Client: Which surface of the target, an adhesin, does this nanobody cover?

The target sequence is: MKTGDAESGWVHVQNRHFSGKANASQFSISEAEAKAILSSPDVSKIPINNTRSSYNKVTGQTYTLYERVITLDKNIGVDKFNGKPTNTITILTDKHGNLVTATPGRIK

The starting nanobody is: DVQLVESGGGLVQPGGSLRLSCAASGFIFSSVDMSWFRQAPGKEREFIGAIDSSGGTPYYAVSEKGRFTISRDNSKNTLYLQMNSLRPEDTAVYYCAALVLSEYDGPNVLRYYWGQGTLVTVSS

A model of the two together, with the target as the first chain:
């Protein structure tokens, strides 16, 4: 069975979206809170908003990423495109539900 | 309706311990991740940690540095926070929270539901 590596996806989120750099949208909540939100079982109840095709250079395989867009009742980060607070997180998972990435705001 | 009621707060000396409880009703407790937050006077609510619905390994904010332990008893619909080695800076109102998909705020909205809070004062 192929599964995504949940630790790898979280490390990507840490490195890109908790970096303090404006080249990516940044979370304004703690890493621990963000991880707890992304792990909520209610996230899986949110309908898939879109699918995306991606390519793994190592395996030579095309694979599908599943996009969910969630909204919190509070701001959770800053959107890099407009520099404003956002209450929205876009989450990409593999077919097994393993986190690939999570970004404050939308993915364009 | 979601109801969360914290208890166990009080006055404690530095270095002491305290166990907080949160009684939950109005939802299926065993299907919801639970969290603790705190709010010191004049400050925003601060995330302490969370525990998944099955009672697995909790997540903790780095700032508590192993002094706090979160647990839950799904048979009693109760969330717990064990606080050890308390310091004056731990003085705050402590809130339990449930993060659930909202029925009222539109599609795809996750909402924190909060208790009333219980005051913990750490002072000599």
């Amino acid at each position: 069975m192929k599964t995504g590596d949940a630790e790898s996806g979280w490390v990507h989120v840490q490195n890109r979206h908790f970096s303090g750099k404006a080249n990516a949208s940044q979370f304004s909540i703690s890493e621990a809170e963000a991880k707890a939100i992304l792990s909520s079982p209610d996230v899986s109840k949110i309908p898939i908003n879109n699918t995306r095709s991606s390519y793994n250079k190592v395996t030579g395989q095309t694979y599908t990423l599943y996009e969910r867009v969630i909204t919190l009742d509070k701001n959770i980060g800053v959107d890099k495109f407009n520099g404003k607070p956002t209450n929205t997180i876009t989450i990409l998972t593999d077919k097994h539900g393993n986190l690939v990435t999570a970004t404050p705001g939308r993915i364009k | 309706d979601v109801q969360l009621v914290e208890s166990g707060g009080g006055l404690v000396q530095p270095g002491g311990s305290l166990r907080l409880s949160c009684a939950a009703s109005g939802f299926i407790f065993s299907s919801v991740d639970m969290s603790w937050f705190r709010q010191a006077p004049g400050k925003e609510r601060e995330f302490i940690g969370a525990i998944d619905s099955s009672g697995g390994t909790p997540y903790y904010a780095v700032s508590e540095k192993g002094r706090f332990t979160i647990s839950r008893d799904n048979s009693k619909n109760t969330l717990y926070l064990q606080m050890n080695s308390l310091r004056p800076e731990d003085t705050a109102v402590y809130y339990c929270a449930a993060l659930v998909l909202s029925e009222y705020d539109g599609p795809n909205v996750l909402r924190y539901y909060w208790g009333q809070g219980t005051l913990v004062t750490v002072s000599s």

Consultant: It covers a mostly helical stretch from Ala32 to Ile46, plus a strand and loop from Ile70 to Lys74. The binder's framework and CDR2 rest on the helical part, while CDR3 reaches both regions and forms backbone hydrogen bonds with target Thr71 and Asp73. Numbering is sequential along each chain, without an antibody scheme. All structures and binding changes here are computed, not measured.

Client: Take V100W/N108M/L110Y. Binder Val100 grazes target Asp42, Asn108 lies against target Ile46, and the backbones of Asn108 and Leu110 bond to target Thr71, with Leu110 also bonding to Asp73. Does this mutant enhance binding?

Consultant: No, it is predicted to reduce binding, so the starting design remains our template, the best so far. Met108 shifts to target Lys45 and Pro47 and loses the backbone bond. Tyr110 keeps its bonds, adds one to the target's Val43 backbone, and touches Ser40, Asp42, Val43, Ile70 and Leu72. Extra contact need not help, though no single replacement can be blamed.

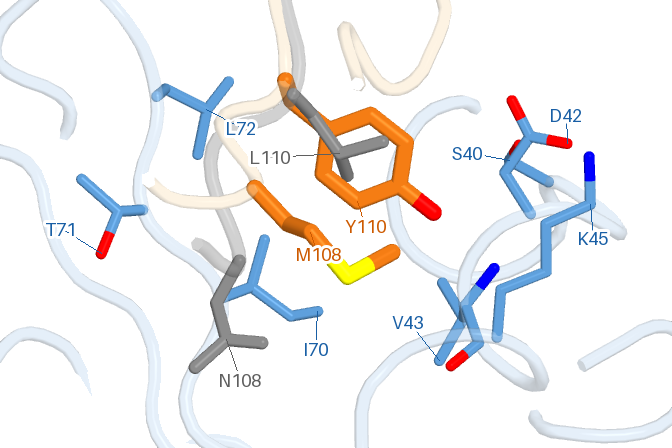
L110Y and N108M are shown near target Ser40, Val43, Lys45 and Ile70, with old side chains gray, new ones orange and target residues blue. Here and below, any dashes link polar atoms that lie close in one sampled model; the discussion ignores those that don't recur across predictions.

Client: In S31T/A50V/V109I, binder Ser31 and Ala50 skim target Pro41 and Ala36 respectively, and Val109 rests on target Thr71. What is the expected affinity change?

Consultant: None to speak of, and the template stays. Val50 sits more snugly on target Ala36 and Ile109 still meets Thr71, but binder Tyr59 trades target Ala36 and Ser39 for Ala32. Gains and losses may cancel.

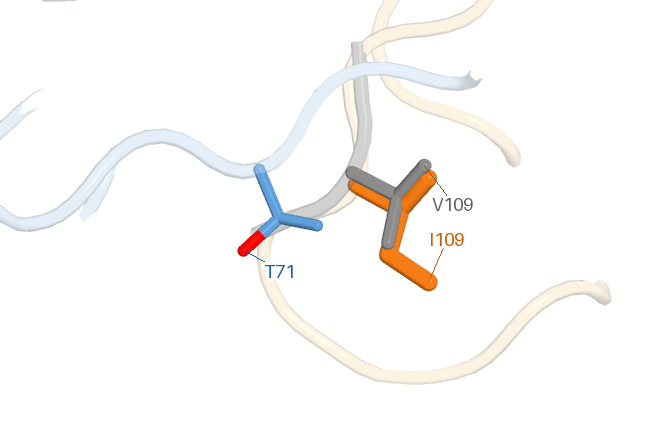
V109I is shown beside target Thr71.

Client: For D33E/L101Y/R111N, binder Asp33 brushes target Ala36 and Ser39 through Pro41. Leu101 lies on target Asp42 and Ile46, and Arg111 forms a salt bridge with target Asp73. Does this mutant hold on more tightly?

Consultant: Seemingly not; its predicted grip loosens greatly, and the template is kept. No reliable bound arrangement emerges. Losing the charge pair is a plausible cause, but either larger side chain could contribute.

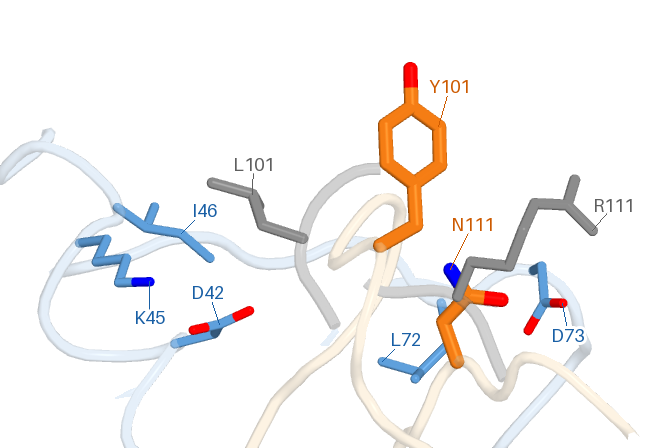
L101Y and R111N are overlaid on the template's pose near target Asp42, Ile46 and Asp73.

Client: Binder Asp52, in CDR2, has no lasting contact, while Asn108 meets target Ile46 and Thr71. Would D52R/N108L make the binder better?

Consultant: Probably, yes. Predicted binding improves, and this becomes the template. Arg52 lies against target Ser39 and hydrogen-bonds to the backbones of Ala36 and Ser39. Leu108 gives up the backbone bond and only skims the target, while binder Leu101 gains target Lys45, and Val109 gains target Leu72 and Asp73. Arginine's long reach and hydrogen-bond donors may suit the helix's carbonyls, though the replacements are not separated.

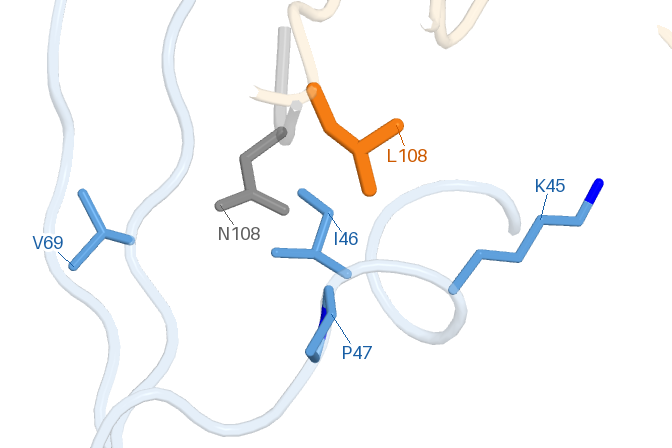
N108L is shown near target Lys45, Ile46, Pro47 and Val69.

Client: Binder Val100, in CDR3, only grazes target Asp42. Is binding preserved, improved, or reduced following V100I?

Consultant: Improved, in the prediction, so Ile100 joins the template. It still only grazes Asp42, and binder Leu110 loses its backbone bond to target Asp73. The contacts do not explain the gain.

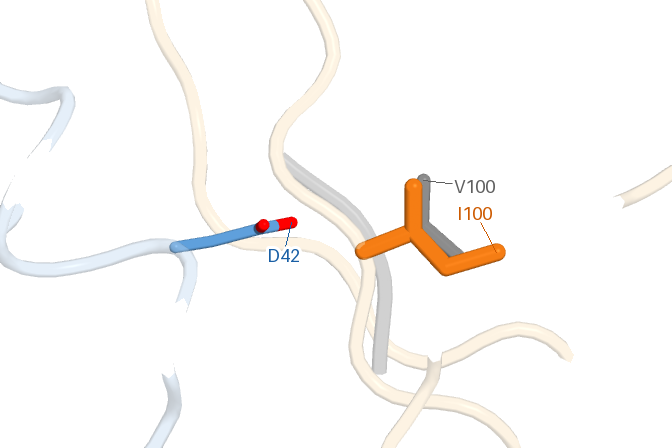
V100I is shown beside target Asp42.

Client: Binder Val109 now lies across target Thr71, Leu72 and Asp73. Does V109H enhance binding?

Consultant: No, it sharply reduces predicted binding, and valine stays. The mutant has no dependable placement. Since isoleucine appears tolerated here, the site may prefer a branched aliphatic side chain to a polar ring.

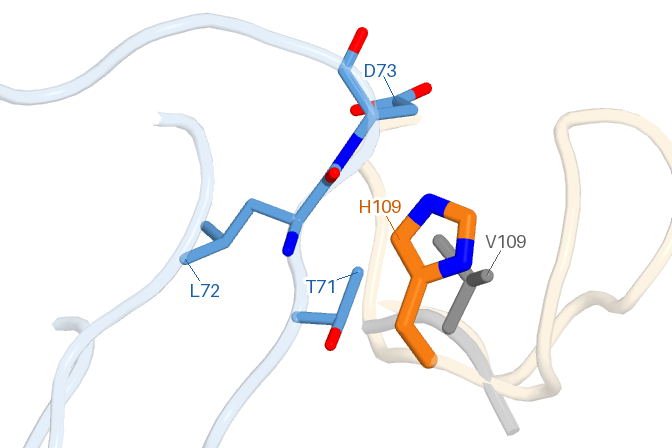
V109H is overlaid on the template's pose beside target Thr71, Leu72 and Asp73.

Client: In CDR3, Asp105 makes no consistent contact and Leu108 brushes target Pro47 and Thr71. What is the expected affinity change for D105G/L108D?

Consultant: A large predicted decrease, leaving the template as it is. The new contacts are too uncertain to describe. A charge beside target Pro47 may be costly, or glycine may loosen the loop.

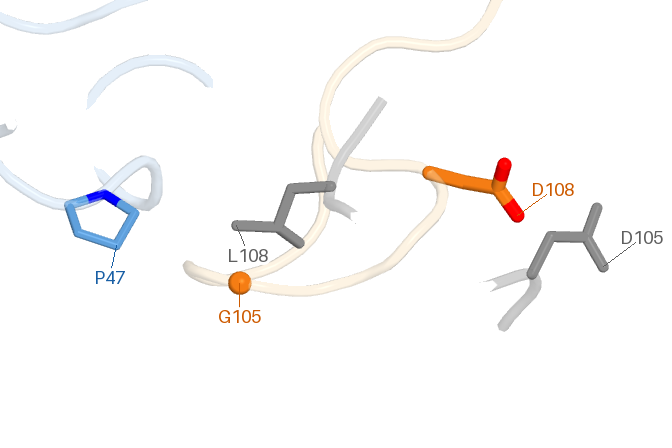
L108D and D105G are overlaid on the template's pose, with target Pro47 drawn.

Client: Binder Leu110 rests against target Ile70 and pairs its backbone with Thr71. Does L110K hold on more tightly?

Consultant: Seemingly not; its modelled grip loosens drastically, so leucine stays. No convincing complex forms. Lysine would probably bury a charge against the hydrophobic patch around target Ile70.

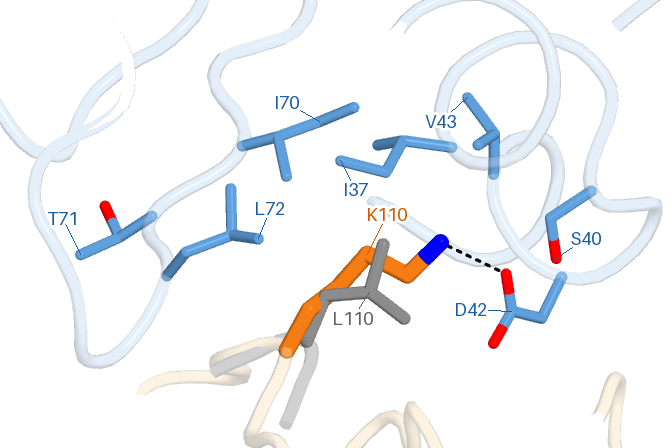
L110K is shown among target Ile37, Val43, Ile70, Thr71 and Leu72.

Client: Pro107, in the binder's CDR3, has no regular partner on the target. Would P107R make the binder better?

Consultant: Probably, yes; computed binding improves, and Arg107 enters the template. It makes only glancing contact with target Thr71, which explains little. Removing proline's backbone constraint might let the loop settle better.

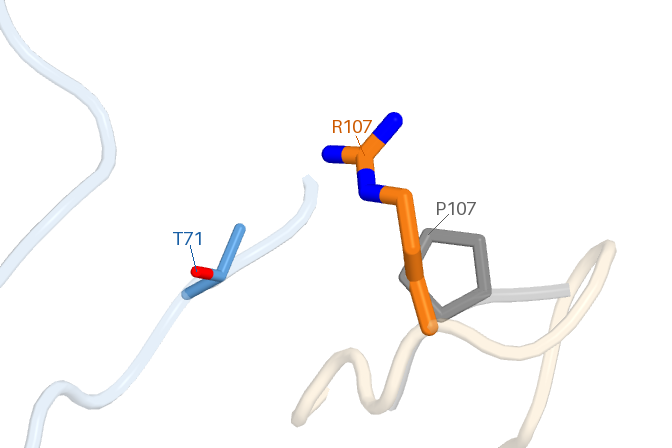
P107R is shown beside target Thr71.

Client: Binder Leu101 touches target Asp42, Lys45 and Ile46, its backbone bonding to Asp42, and Arg111 pairs with target Asp73. Is binding preserved, improved, or reduced following L101Y/R111Y?

Consultant: Greatly reduced, by prediction, and the template stands. Tyr101 keeps the same partners. Tyr111 touches target Asp73 without a salt bridge, and binder Val109 loses contact with that aspartate. The missing charge pair may matter, as may the bulkier ring at binder position 101.

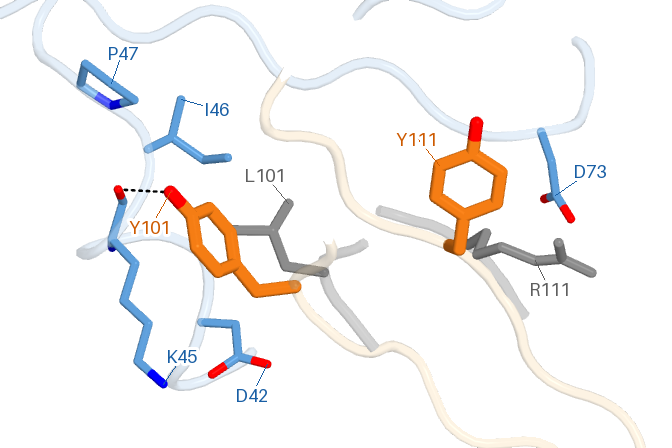
L101Y and R111Y are shown with target Asp42, Lys45, Ile46 and Asp73.

Client: Binder Ser54 and Gly55, in CDR2, lack stable contacts, as does Asp105. Does S54T/G55D/D105G enhance binding?

Consultant: No, predicted binding is essentially unaltered, and the template is retained. Thr54 reaches target Pro41, while the other two remain uninvolved. Tolerance of Gly105 here suggests that L108D is the main problem in D105G/L108D.

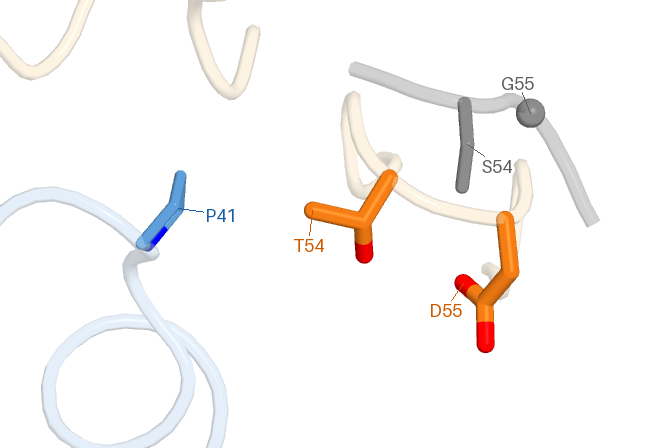
S54T and G55D are shown near target Pro41.

Client: Binder Ser31, in CDR1, just reaches target Pro41. What is the expected affinity change for S31V?

Consultant: None to speak of is predicted, so the template keeps serine. Valine makes the same faint contact, suggesting that this peripheral position contributes little.

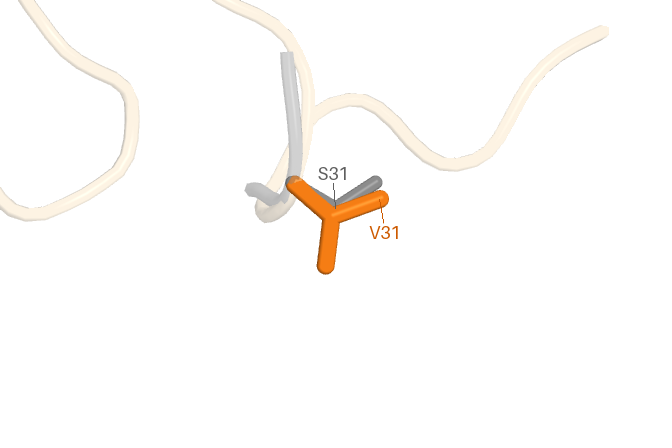
S31V is shown with no target residue close enough to draw.

Client: Binder Leu101 sits against target Asp42, Lys45 and Ile46. Does L101R hold on more tightly?

Consultant: Seemingly not; its computed grip is far looser, and leucine stays. Arg101 keeps those partners and the backbone bond, while binder Val109 loses target Asp73. That hardly explains so large a drop. Perhaps leucine fits Ile46 better than longer, more polar side chains do, and target Lys45 may repel arginine.

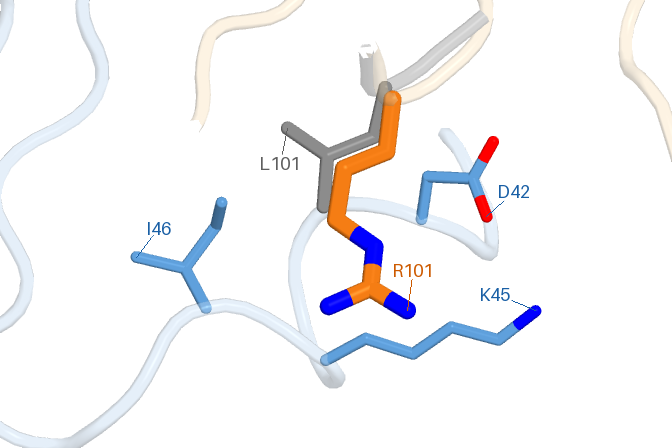
L101R is shown with target Asp42, Lys45 and Ile46.

Client: Binder Ser31 skims target Pro41, Leu110 meets target Ile70 and Thr71, and Tyr112 hydrogen-bonds to target Glu33 while leaning on Lys74. Would S31N/L110I/Y112E make the binder better?

Consultant: Probably not; it looks far worse in the prediction, and the template holds. Its position on the target is unresolved. Glu112 could repel target Glu33, and isoleucine's branching could fit poorly, but their effects cannot be separated.

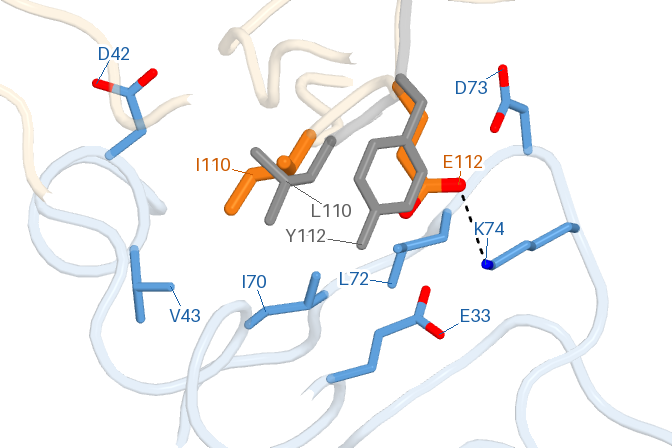
L110I and Y112E are shown with target Glu33, Ile70, Leu72 and Lys74.

Client: In CDR1, Ile28 has no settled contact, Ser31 grazes target Pro41, and Asp33 brushes target Ala36 and Ser39 through Pro41. Is binding preserved, improved, or reduced following I28T/S31A/D33N?

Consultant: Improved, as modelled, and all three enter the template. Thr28 and Ala31 add no contacts, but Asn33 hydrogen-bonds to target Ser39 and the Ala36 backbone. Binder Arg52 settles against Ser39, while Tyr59 loses its bond to that serine and gains target Ala32. Asparagine can donate hydrogen bonds where aspartate cannot, a plausible explanation, although D33N is not isolated.

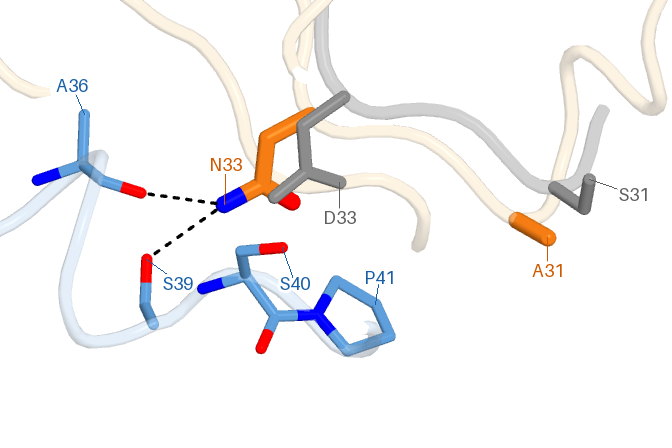
D33N and S31A are shown with target Ala36, Ser39, Ser40 and Pro41.

Client: Binder Leu110 still contacts target Ile70 and the Thr71 backbone. Does L110V enhance binding?

Consultant: No, it reduces predicted binding, so the template is unchanged. Val110 keeps both contacts, and binder Asn33 gains target Ser40. The shorter side chain probably fills the hydrophobic site less well.

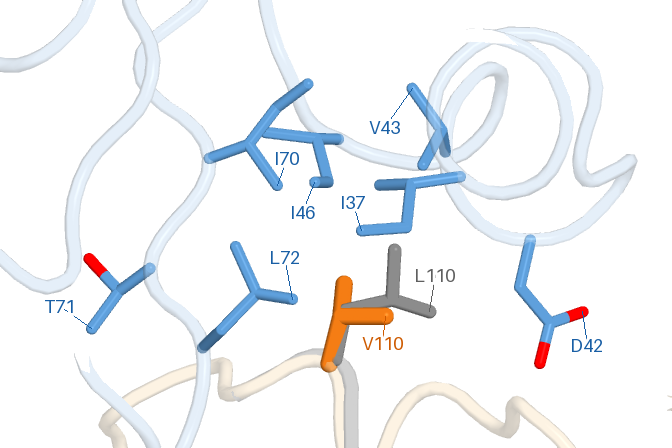
L110V is shown among target Ile37, Val43, Ile46, Ile70 and Leu72.

Client: Which design comes out best, and what does this target want?

Consultant: The best carries I28T/S31A/D33N/D52R/V100I/P107R/N108L and is predicted to bind far better than the start, with a confidently modelled interface.

Its sequence is: DVQLVESGGGLVQPGGSLRLSCAASGFTFSAVNMSWFRQAPGKEREFIGAIRSSGGTPYYAVSEKGRFTISRDNSKNTLYLQMNSLRPEDTAVYYCAALILSEYDGRLVLRYYWGQGTLVTVSS

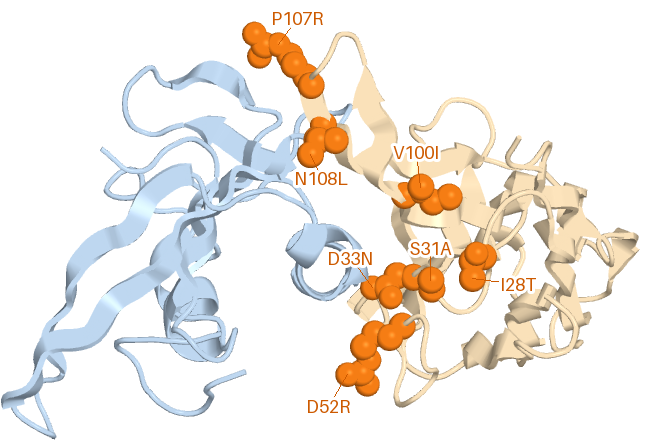
The final complex is shown with the target pale blue, the binder pale orange and side chains that differ from the start as orange spheres.

Consultant: The predictions favor a CDR3 with well-fitted aliphatic side chains: Leu101 against target Asp42, Lys45 and Ile46, valine or perhaps isoleucine at 109 along the target strand, and Leu110 on target Ile70, its backbone paired with Thr71. Beside them, the favored designs keep Arg111 for target Asp73 and Tyr112 for target Glu33.

Near target Ala36 and Ser39, the predictions favor binder Asn33 and Arg52 over aspartates, though each comes with other replacements. Binder Phe37, Phe47, Tyr59 and Leu99 cover the helix from Ala32 to Ile37, but alternatives there are unexplored. Ile100 and Arg107 help the binder for unclear reasons, and its position 31 is permissive.

The predictions argue against charge or a different shape at binder positions 101 and 110, and against histidine at 109. Less certainly, they disfavor acids at 108 and 112 and the loss of Arg111's salt bridge.